Student: How does an antibody grip a surface where acidic side chains lie beside exposed aromatic and aliphatic ones? That is the problem posed by this ethanolamine utilization protein from Paraburkholderia.

The target is: MDSGAVSVHFDSGHLFLDLSDGESVEFPLGWFPVLQAATETERGHFAISLDRQQLYWPDLDEEMSISALLQSLPDRTRH

The starting Fv, with heavy (HC) and light (LC) chains each numbered sequentially, is: VH: QVQLQQSGPELVRPGVSVKISCKGSGYTFTKGRMHWVKQSHAESLEWIGVINPGKGKTNYNQKFKDKATMTVDISSSTAYLELARLTSEDSAIYYCARLAKGPGALGYWGQGTLVTVSS VL: DIVMTQTPKFLLVSAGDKVTITCKASQSSEGPLTWYQQKPGQSPKLLIYYDSVRAAGVPDRFTGSGYGTDFTFTISTVQAEDLAVYFCQQNNTNQWTFGGGTKVEIK

In silico complex, binder last:
């Protein structure tokens, strides 16, 4: 079963993605210019798809693929 | 479909200004930030800056801060780039572009506007 | 600010050859590396984002890799329609920087 998104949270410089396998991964907020420019309230208004493979920010007209984010990590799921 | 339609070519004299346009369609204009990129020749792309149409907020490449002015007209869904005090070094193709949803990268580009500064 | 050094500047290859293009950043960035293709007379087209993820519809022969300051773009088996200029691009919080471009020609 592929890992899916459980929750997302932020600090001043990072997005933190919590996964269904219990792991967490982080990405610099500069990877997400739309979120970086948004207010804390706007970043907090997200939805997770039923299969946990998509994040969506309707107020920002933005979305993210969980598989694309995980695919980008150099060694997280690779050997 | 997201489309960015730019104004036609400009032939201008040195020392004056030119204002080119980029009309956005197929998305909510106030939610899509507009980037501008200069191409002086086939192997030279330079980022000019970005404007947030919903708030009018701009962020410029420092190289272009005294050359370029970005504005928007929300009622016509149009972004503008004004280039001041033109010299031959300003002759280039100018693109508007916006991020594709998700990638954080410029996935939608206008067709480009050729500006030629003649003596 | 980050300087992107893209090499080589020019490649003349035969159809079927492997093309390798590198971009080296002068320092680490908090932003991802992106690759664009620009065919003659066209606007740039997004190929690779998040360092290594192919955009929708991009053929498997195009790959991106790298981490930190050293990034590589390859075309595994170049085809005639791949004649283009290729650009890397990196952004950080306040700056979007393109590499100097690589012109790929097919003999």
């Amino acid at each position: 079963m592929d890992s899916g998104a459980v929750s997302v949270h932020f600090d001043s410089g990072h997005l933190f993605l919590d996964l269904s396998d219990g792991e967490s991964v982080e990405f610099p907020l500069g990877w997400f210019p739309v979120l970086q420019a948004a207010t804390e309230t706007e970043r907090g208004h997200f939805a997770i798809s039923l299969d946990r493979q998509q994040l969506y920010w309707p107020d920002l007209d933005e979305e993210m693929s969980i598989s694309a984010l995980l695919q980008s990590l150099p060694d997280r799921t690779r050997h | 479909q997201v489309q960015l339609q730019q104004s036609g070519p400009e032939l201008v004299r040195p020392g004056v200004s030119v204002k080119i346009s980029c009309k956005g369609s197929g998305y909510t204009f106030t939610k899509g930030r507009m980037h501008w990129v200069k191409q002086s020749h086939a192997e030279s792309l330079e980022w000019i800056g970005v404007i947030n149409p919903g708030k009018g907020k701009t962020n410029y490449n420092q190289k272009f801060k005294d050359k370029a002015t970005m504005t928007v007209d929300i009622s016509s869904s149009t972004a503008y780039l004004e280039l001041a005090r033109l010299t031959s070094e300003d002759s280039a193709i100018y693109y508007c572009a916006r991020l594709a949803k998700g990638p954080g990268a410029l996935g939608y580009w206008g067709q480009g506007t050729l500006v030629t500064v003649s003596s | 600010d980050i300087v992107m050094t893209q090499t080589p500047k020019f490649l003349l290859v035969s159809a079927g050859d492997k093309v390798t293009i590198t971009c080296k950043a002068s320092q680490s960035s908090e932003g991802p590396l992106t690759w664009y293709q620009q065919k003659p007379g066209q606007s740039p087209k997004l190929l690779i984002y998040y360092d290594s993820v192919r955009a929708a519809g991009v053929p498997d022969r195009f790959t991106g890799s790298g981490y930190g300051t050293d990034f590589t773009f390859t075309i595994s088996t170049v085809q005639a329609e791949d004649l283009a200029v290729y650009f890397c691009q990196q952004n950080n919080t306040n700056q979007w920087t393109f590499g100097g471009g690589t012109k790929v020609e097919i003999k």

Tutor: It has to reconcile charge, hydrogen bonding and close packing. Every structure and binding outcome here is computed rather than measured.

Student: How does HC Arg33→His/LC Asn92→Asp affect recognition?

Tutor: Predicted recognition improves, and this becomes the working design. HC Arg33 grazes target Pro33, Val34 and Ala37, while histidine grazes only Ala37. LC position 92 makes no lasting contact either way. Removing a charge beside nonpolar residues may help, but neither mutation is tested alone.

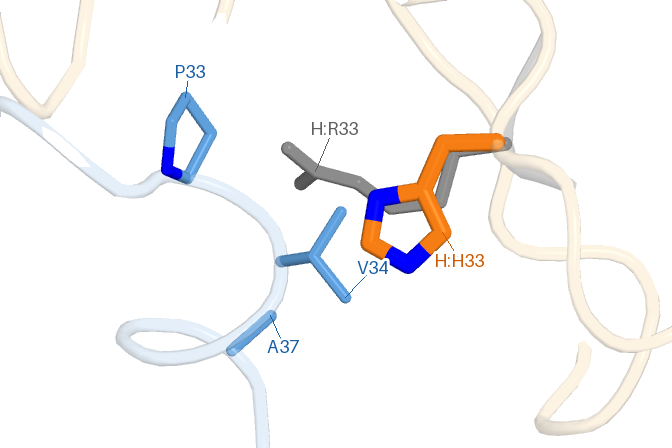
HC Arg33→His near target Pro33, Val34 and Ala37, with the old side chain gray, the new one orange and the target blue. Dashes in these pictures mark polar contacts in a single prediction; the text follows the consensus of the predictions, so the two can differ.

Student: Is LC Glu30→Arg/Tyr50→Asn stronger, weaker or unchanged?

Tutor: Much weaker, by prediction. LC Arg30 trades contacts with target Pro28 and Trp31 for a salt bridge to Glu26. LC Tyr50 lies against target Trp31, Phe32, Ala68, Leu69 and Ser72, whereas asparagine only hydrogen-bonds to the Ser72 backbone. The antibody also sits differently, perhaps because that packing is gone.

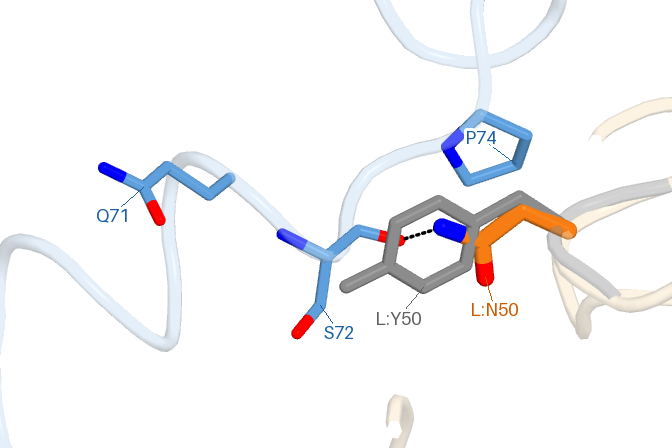
LC Tyr50→Asn near target Gln71, Ser72 and Pro74, with the old binder overlaid on the new pose.

Student: Does HC Pro103→Ser/LC Gly31→Leu/Asn91→Tyr gain or lose affinity?

Tutor: It is predicted to gain, and we carry it forward. LC Leu31 rests on target Gly30, which glycine only brushes. Unlike asparagine, LC Tyr91 reaches the target, packing on Pro33 and hydrogen-bonding to the Trp31 backbone. HC position 103 stays out of contact. LC Ser52 gains a bond to target Gln71, though LC Tyr50 and Val53 lose some packing. The larger side chains plausibly fill empty space, but the credit is shared.

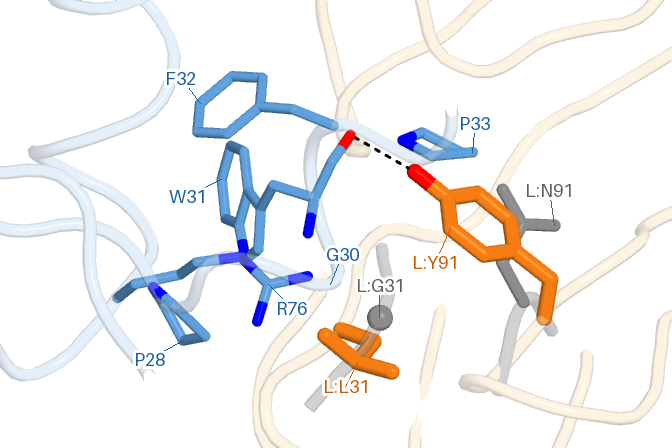
LC Asn91→Tyr/Gly31→Leu near target Pro28, Gly30, Trp31 and Pro33.

Student: What is your verdict on LC Leu33→Tyr?

Tutor: Neither help nor hindrance in the model. Neither side chain holds any contact with the target, so we keep leucine.

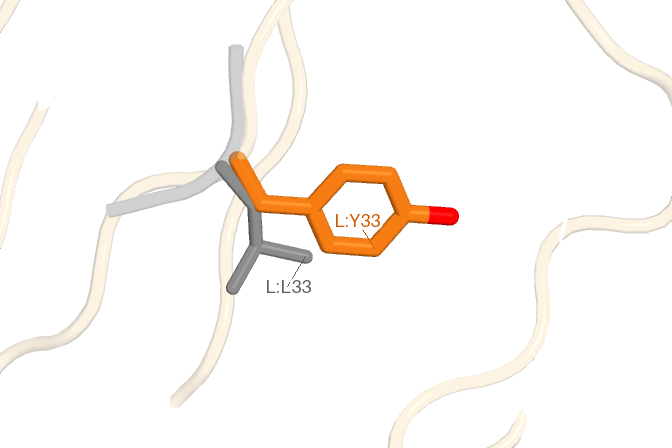
LC Leu33→Tyr, with no target residue near enough to draw.

Student: After HC Tyr27→His/LC Tyr49→Phe/Asp51→Ile, how well does it bind?

Tutor: About as well as before, we predict, so the working design stands. The tyrosines' glancing contacts with target Asp61 and Ala68 vanish, as does LC Asp51's salt bridge to target Arg76. HC His33 gains packing on target Val34. That bridge seems dispensable.

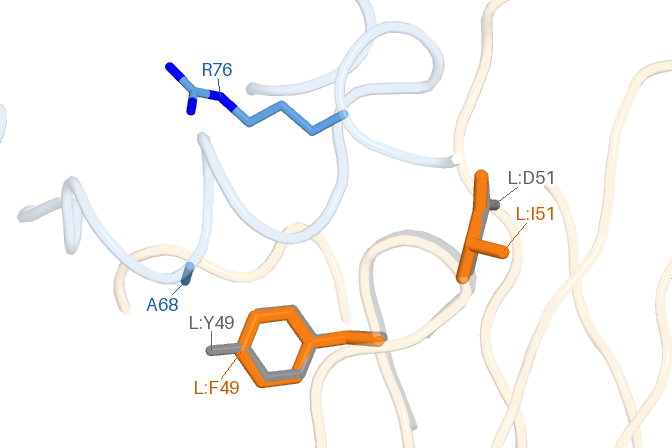
LC Asp51→Ile/Tyr49→Phe near target Arg76 and Ala68.

Student: What does LC Thr93→Gly do for recognition?

Tutor: Modelled recognition improves, giving a new working design. Threonine hydrogen-bonds to target Gln36, and glycine does so through its backbone. LC Tyr91 gives up its bond to target Trp31 to pack and hydrogen-bond with Gln36, while LC Leu31 reaches target Pro28. Removing the side chain may let these neighbours settle closer.

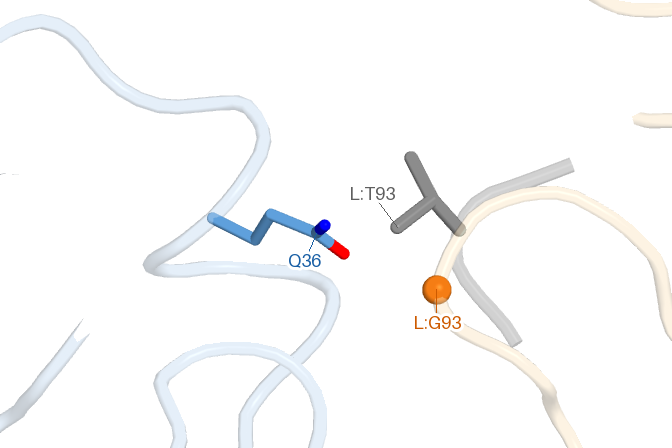
LC Thr93→Gly beside target Gln36.

Student: Where would you place HC Lys55→Arg/LC Pro32→Val?

Tutor: Under no predicted change, and we leave it behind. Arginine preserves the salt bridge to target Glu42, and valine the packing on target Trp31. Nearby, LC Glu30 switches from target Trp31 to His14 and LC Leu31 loses its packing, while LC Tyr50 picks up target Phe32.

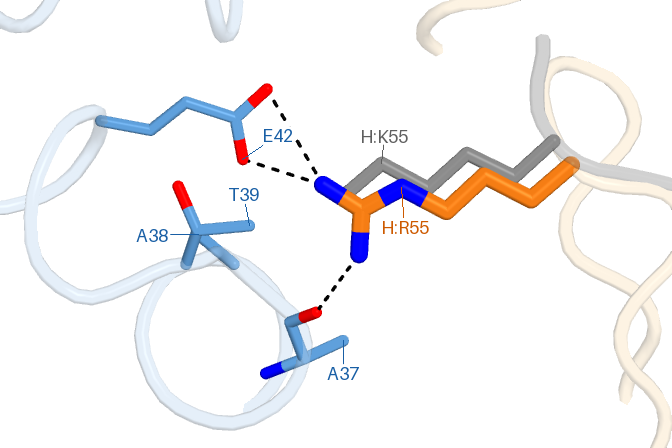
HC Lys55→Arg near target Glu42.

Student: Is LC Ser52→Asn likely to shift affinity?

Tutor: Affinity is expected to hold. Asparagine keeps the backbone hydrogen bond to target Gln71 and adds further bonding and packing there. The contacts don't explain why this brings no benefit. Serine stays.

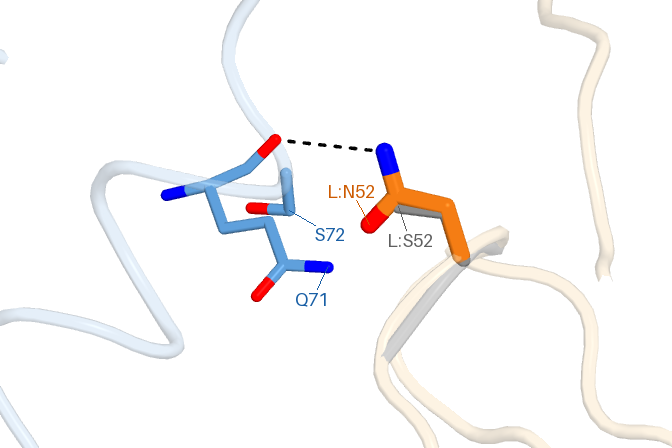
LC Ser52→Asn beside target Gln71 and Ser72.

Student: Is HC Gly102→Arg a help or a hindrance?

Tutor: A predicted hindrance. Glycine's backbone hydrogen-bonds to target Glu62 and to the backbone of Glu63. Arginine keeps the Glu62 bond, reaches target Gln54 and forms a salt bridge with Glu63, as HC Lys101 now does too. But the backbone pairing is lost, and complementary charge apparently cannot replace it.

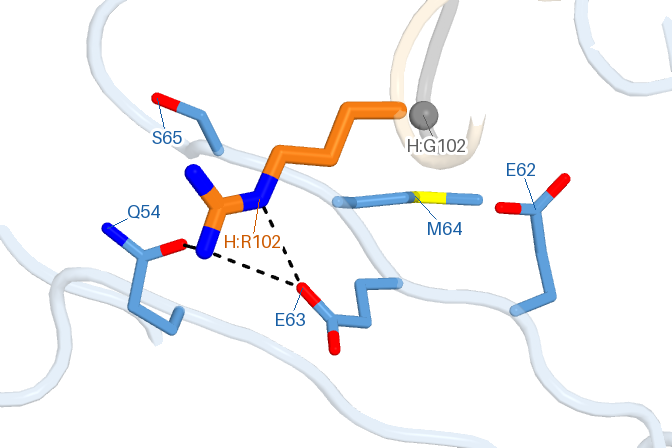
HC Gly102→Arg near target Gln54, Glu62 and Glu63.

Student: How does it bind with HC Lys101→Arg/LC Leu31→Asn?

Tutor: Much as before, in the model, so neither is adopted. Arginine, like lysine, lies along target Asp61 and Glu63 and pairs with Asp61's charge. Asparagine only skims target Pro28 and Gly30, where leucine packs. New bonds from HC Arg98 to target Asp61 and LC Tyr50 to target Trp31 may compensate.

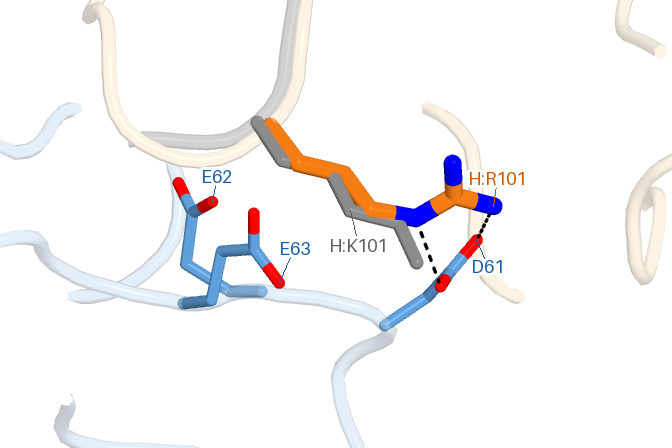
HC Lys101→Arg beside target Asp61, Glu62 and Glu63.

Student: And the effect of HC Gly102→Phe on recognition?

Tutor: Predicted recognition suffers badly. The ring packs on target Glu63 and Met64, and the Glu62 bond survives, but the backbone pairing with Glu63 again disappears. Two chemically different large side chains break the same bond, suggesting that glycine lets the loop approach the target's strand closely.

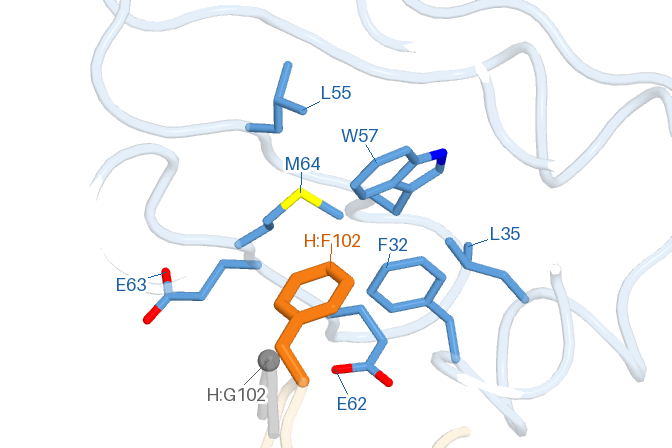
HC Gly102→Phe near target Glu62, Glu63 and Met64.

Student: How would you class LC Glu30→Tyr/Leu31→Met/Tyr50→Arg?

Tutor: As a far weaker predicted binder. LC Tyr30 retains the backbone bond to target Trp31, but Met31 keeps only target Gly30, losing Pro28. LC Arg50 touches target Trp31 and Ser72 but misses Leu69, and LC Ser52 and Val53 lose contacts with the same helix. A charge may suit this greasy patch poorly, though the other mutations could contribute.

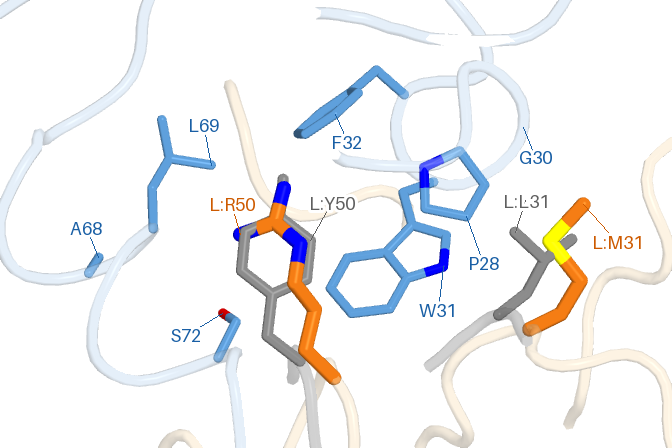
LC Tyr50→Arg/Leu31→Met near target Pro28, Gly30, Trp31, Leu69 and Ser72.

Student: Would HC His33→Tyr/Lys101→Arg/LC Tyr50→Leu gain or lose affinity?

Tutor: It is expected to lose. HC Tyr33 packs on target Ala37, which histidine grazes, and HC Arg101 adds a bond to target Asp61's backbone. LC Leu50 keeps target Trp31 but exchanges Leu69 and Ser72 for Ala68. HC Arg101 appears tolerated in an earlier variant, so suspicion falls on the other mutations.

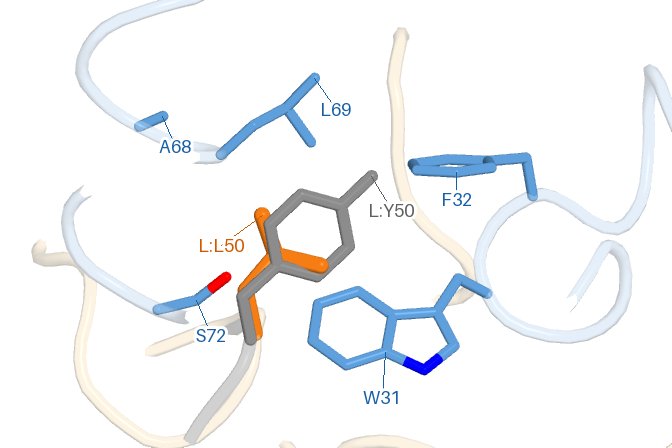
LC Tyr50→Leu near target Trp31, Ala68, Leu69 and Ser72.

Student: Your verdict on LC Tyr50→Val?

Tutor: A hindrance, by prediction, with this position now isolated. Valine touches target Trp31 and Ser72, adding a backbone bond to Ser72, but misses Leu69, as does every replacement here. Being hydrophobic seems insufficient without tyrosine's reach and broad ring.

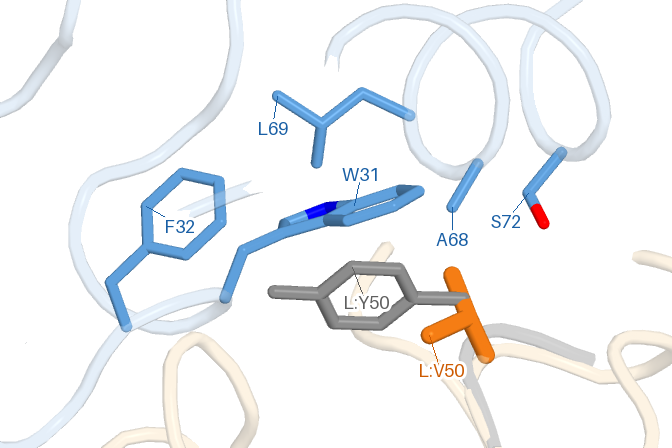
LC Tyr50→Val near target Trp31, Leu69 and Ser72.

Student: After LC Tyr49→Arg, how well does it bind?

Tutor: Probably about as well, the model says, so tyrosine stays. Either residue at this framework position merely brushes target Ala68. LC Ser52 loses its bond to target Gln71, while small gains elsewhere may offset that.

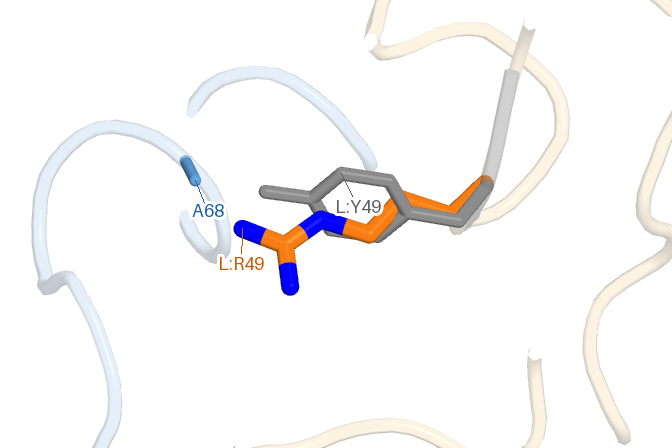
LC Tyr49→Arg beside target Ala68.

Student: Which design is best overall?

Tutor: The one carrying HC Arg33→His/Pro103→Ser and LC Gly31→Leu/Asn91→Tyr/Asn92→Asp/Thr93→Gly. It is predicted to bind far better than the start, with a confidently modelled interface.

Its sequence is: VH: QVQLQQSGPELVRPGVSVKISCKGSGYTFTKGHMHWVKQSHAESLEWIGVINPGKGKTNYNQKFKDKATMTVDISSSTAYLELARLTSEDSAIYYCARLAKGSGALGYWGQGTLVTVSS VL: DIVMTQTPKFLLVSAGDKVTITCKASQSSELPLTWYQQKPGQSPKLLIYYDSVRAAGVPDRFTGSGYGTDFTFTISTVQAEDLAVYFCQQYDGNQWTFGGGTKVEIK

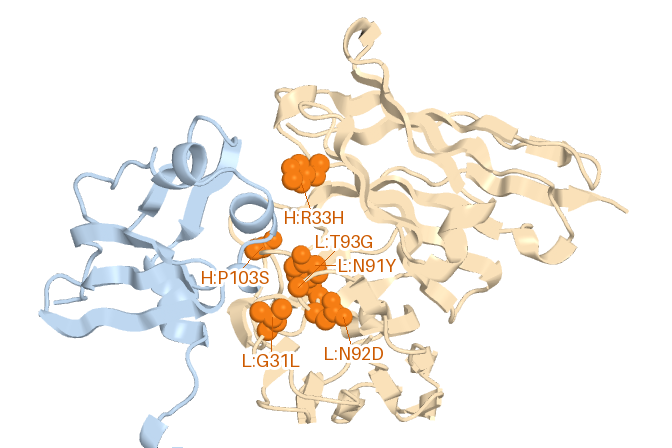
The final complex, with the target pale blue, the binder pale orange and the mutated side chains as orange spheres.

Student: So what does this target want?

Tutor: On the nonpolar side, the predictions favor tyrosine at LC 50, spanning target Trp31 and Leu69, with LC Tyr91, LC Trp96 and HC Leu99 around target Pro33. Glycine at LC 93 seems to leave room at target Gln36.

On the acidic side, they favor glycine at HC 102 for backbone pairing with target Glu63. Lysine or arginine serves at HC 101 and 55, facing target Asp61 and Glu42, while HC Lys31 bonds to target Pro58's backbone.

They argue against bulk at HC 102 and against smaller or charged replacements for LC Tyr50, even when those bring a new salt bridge or hydrogen bond.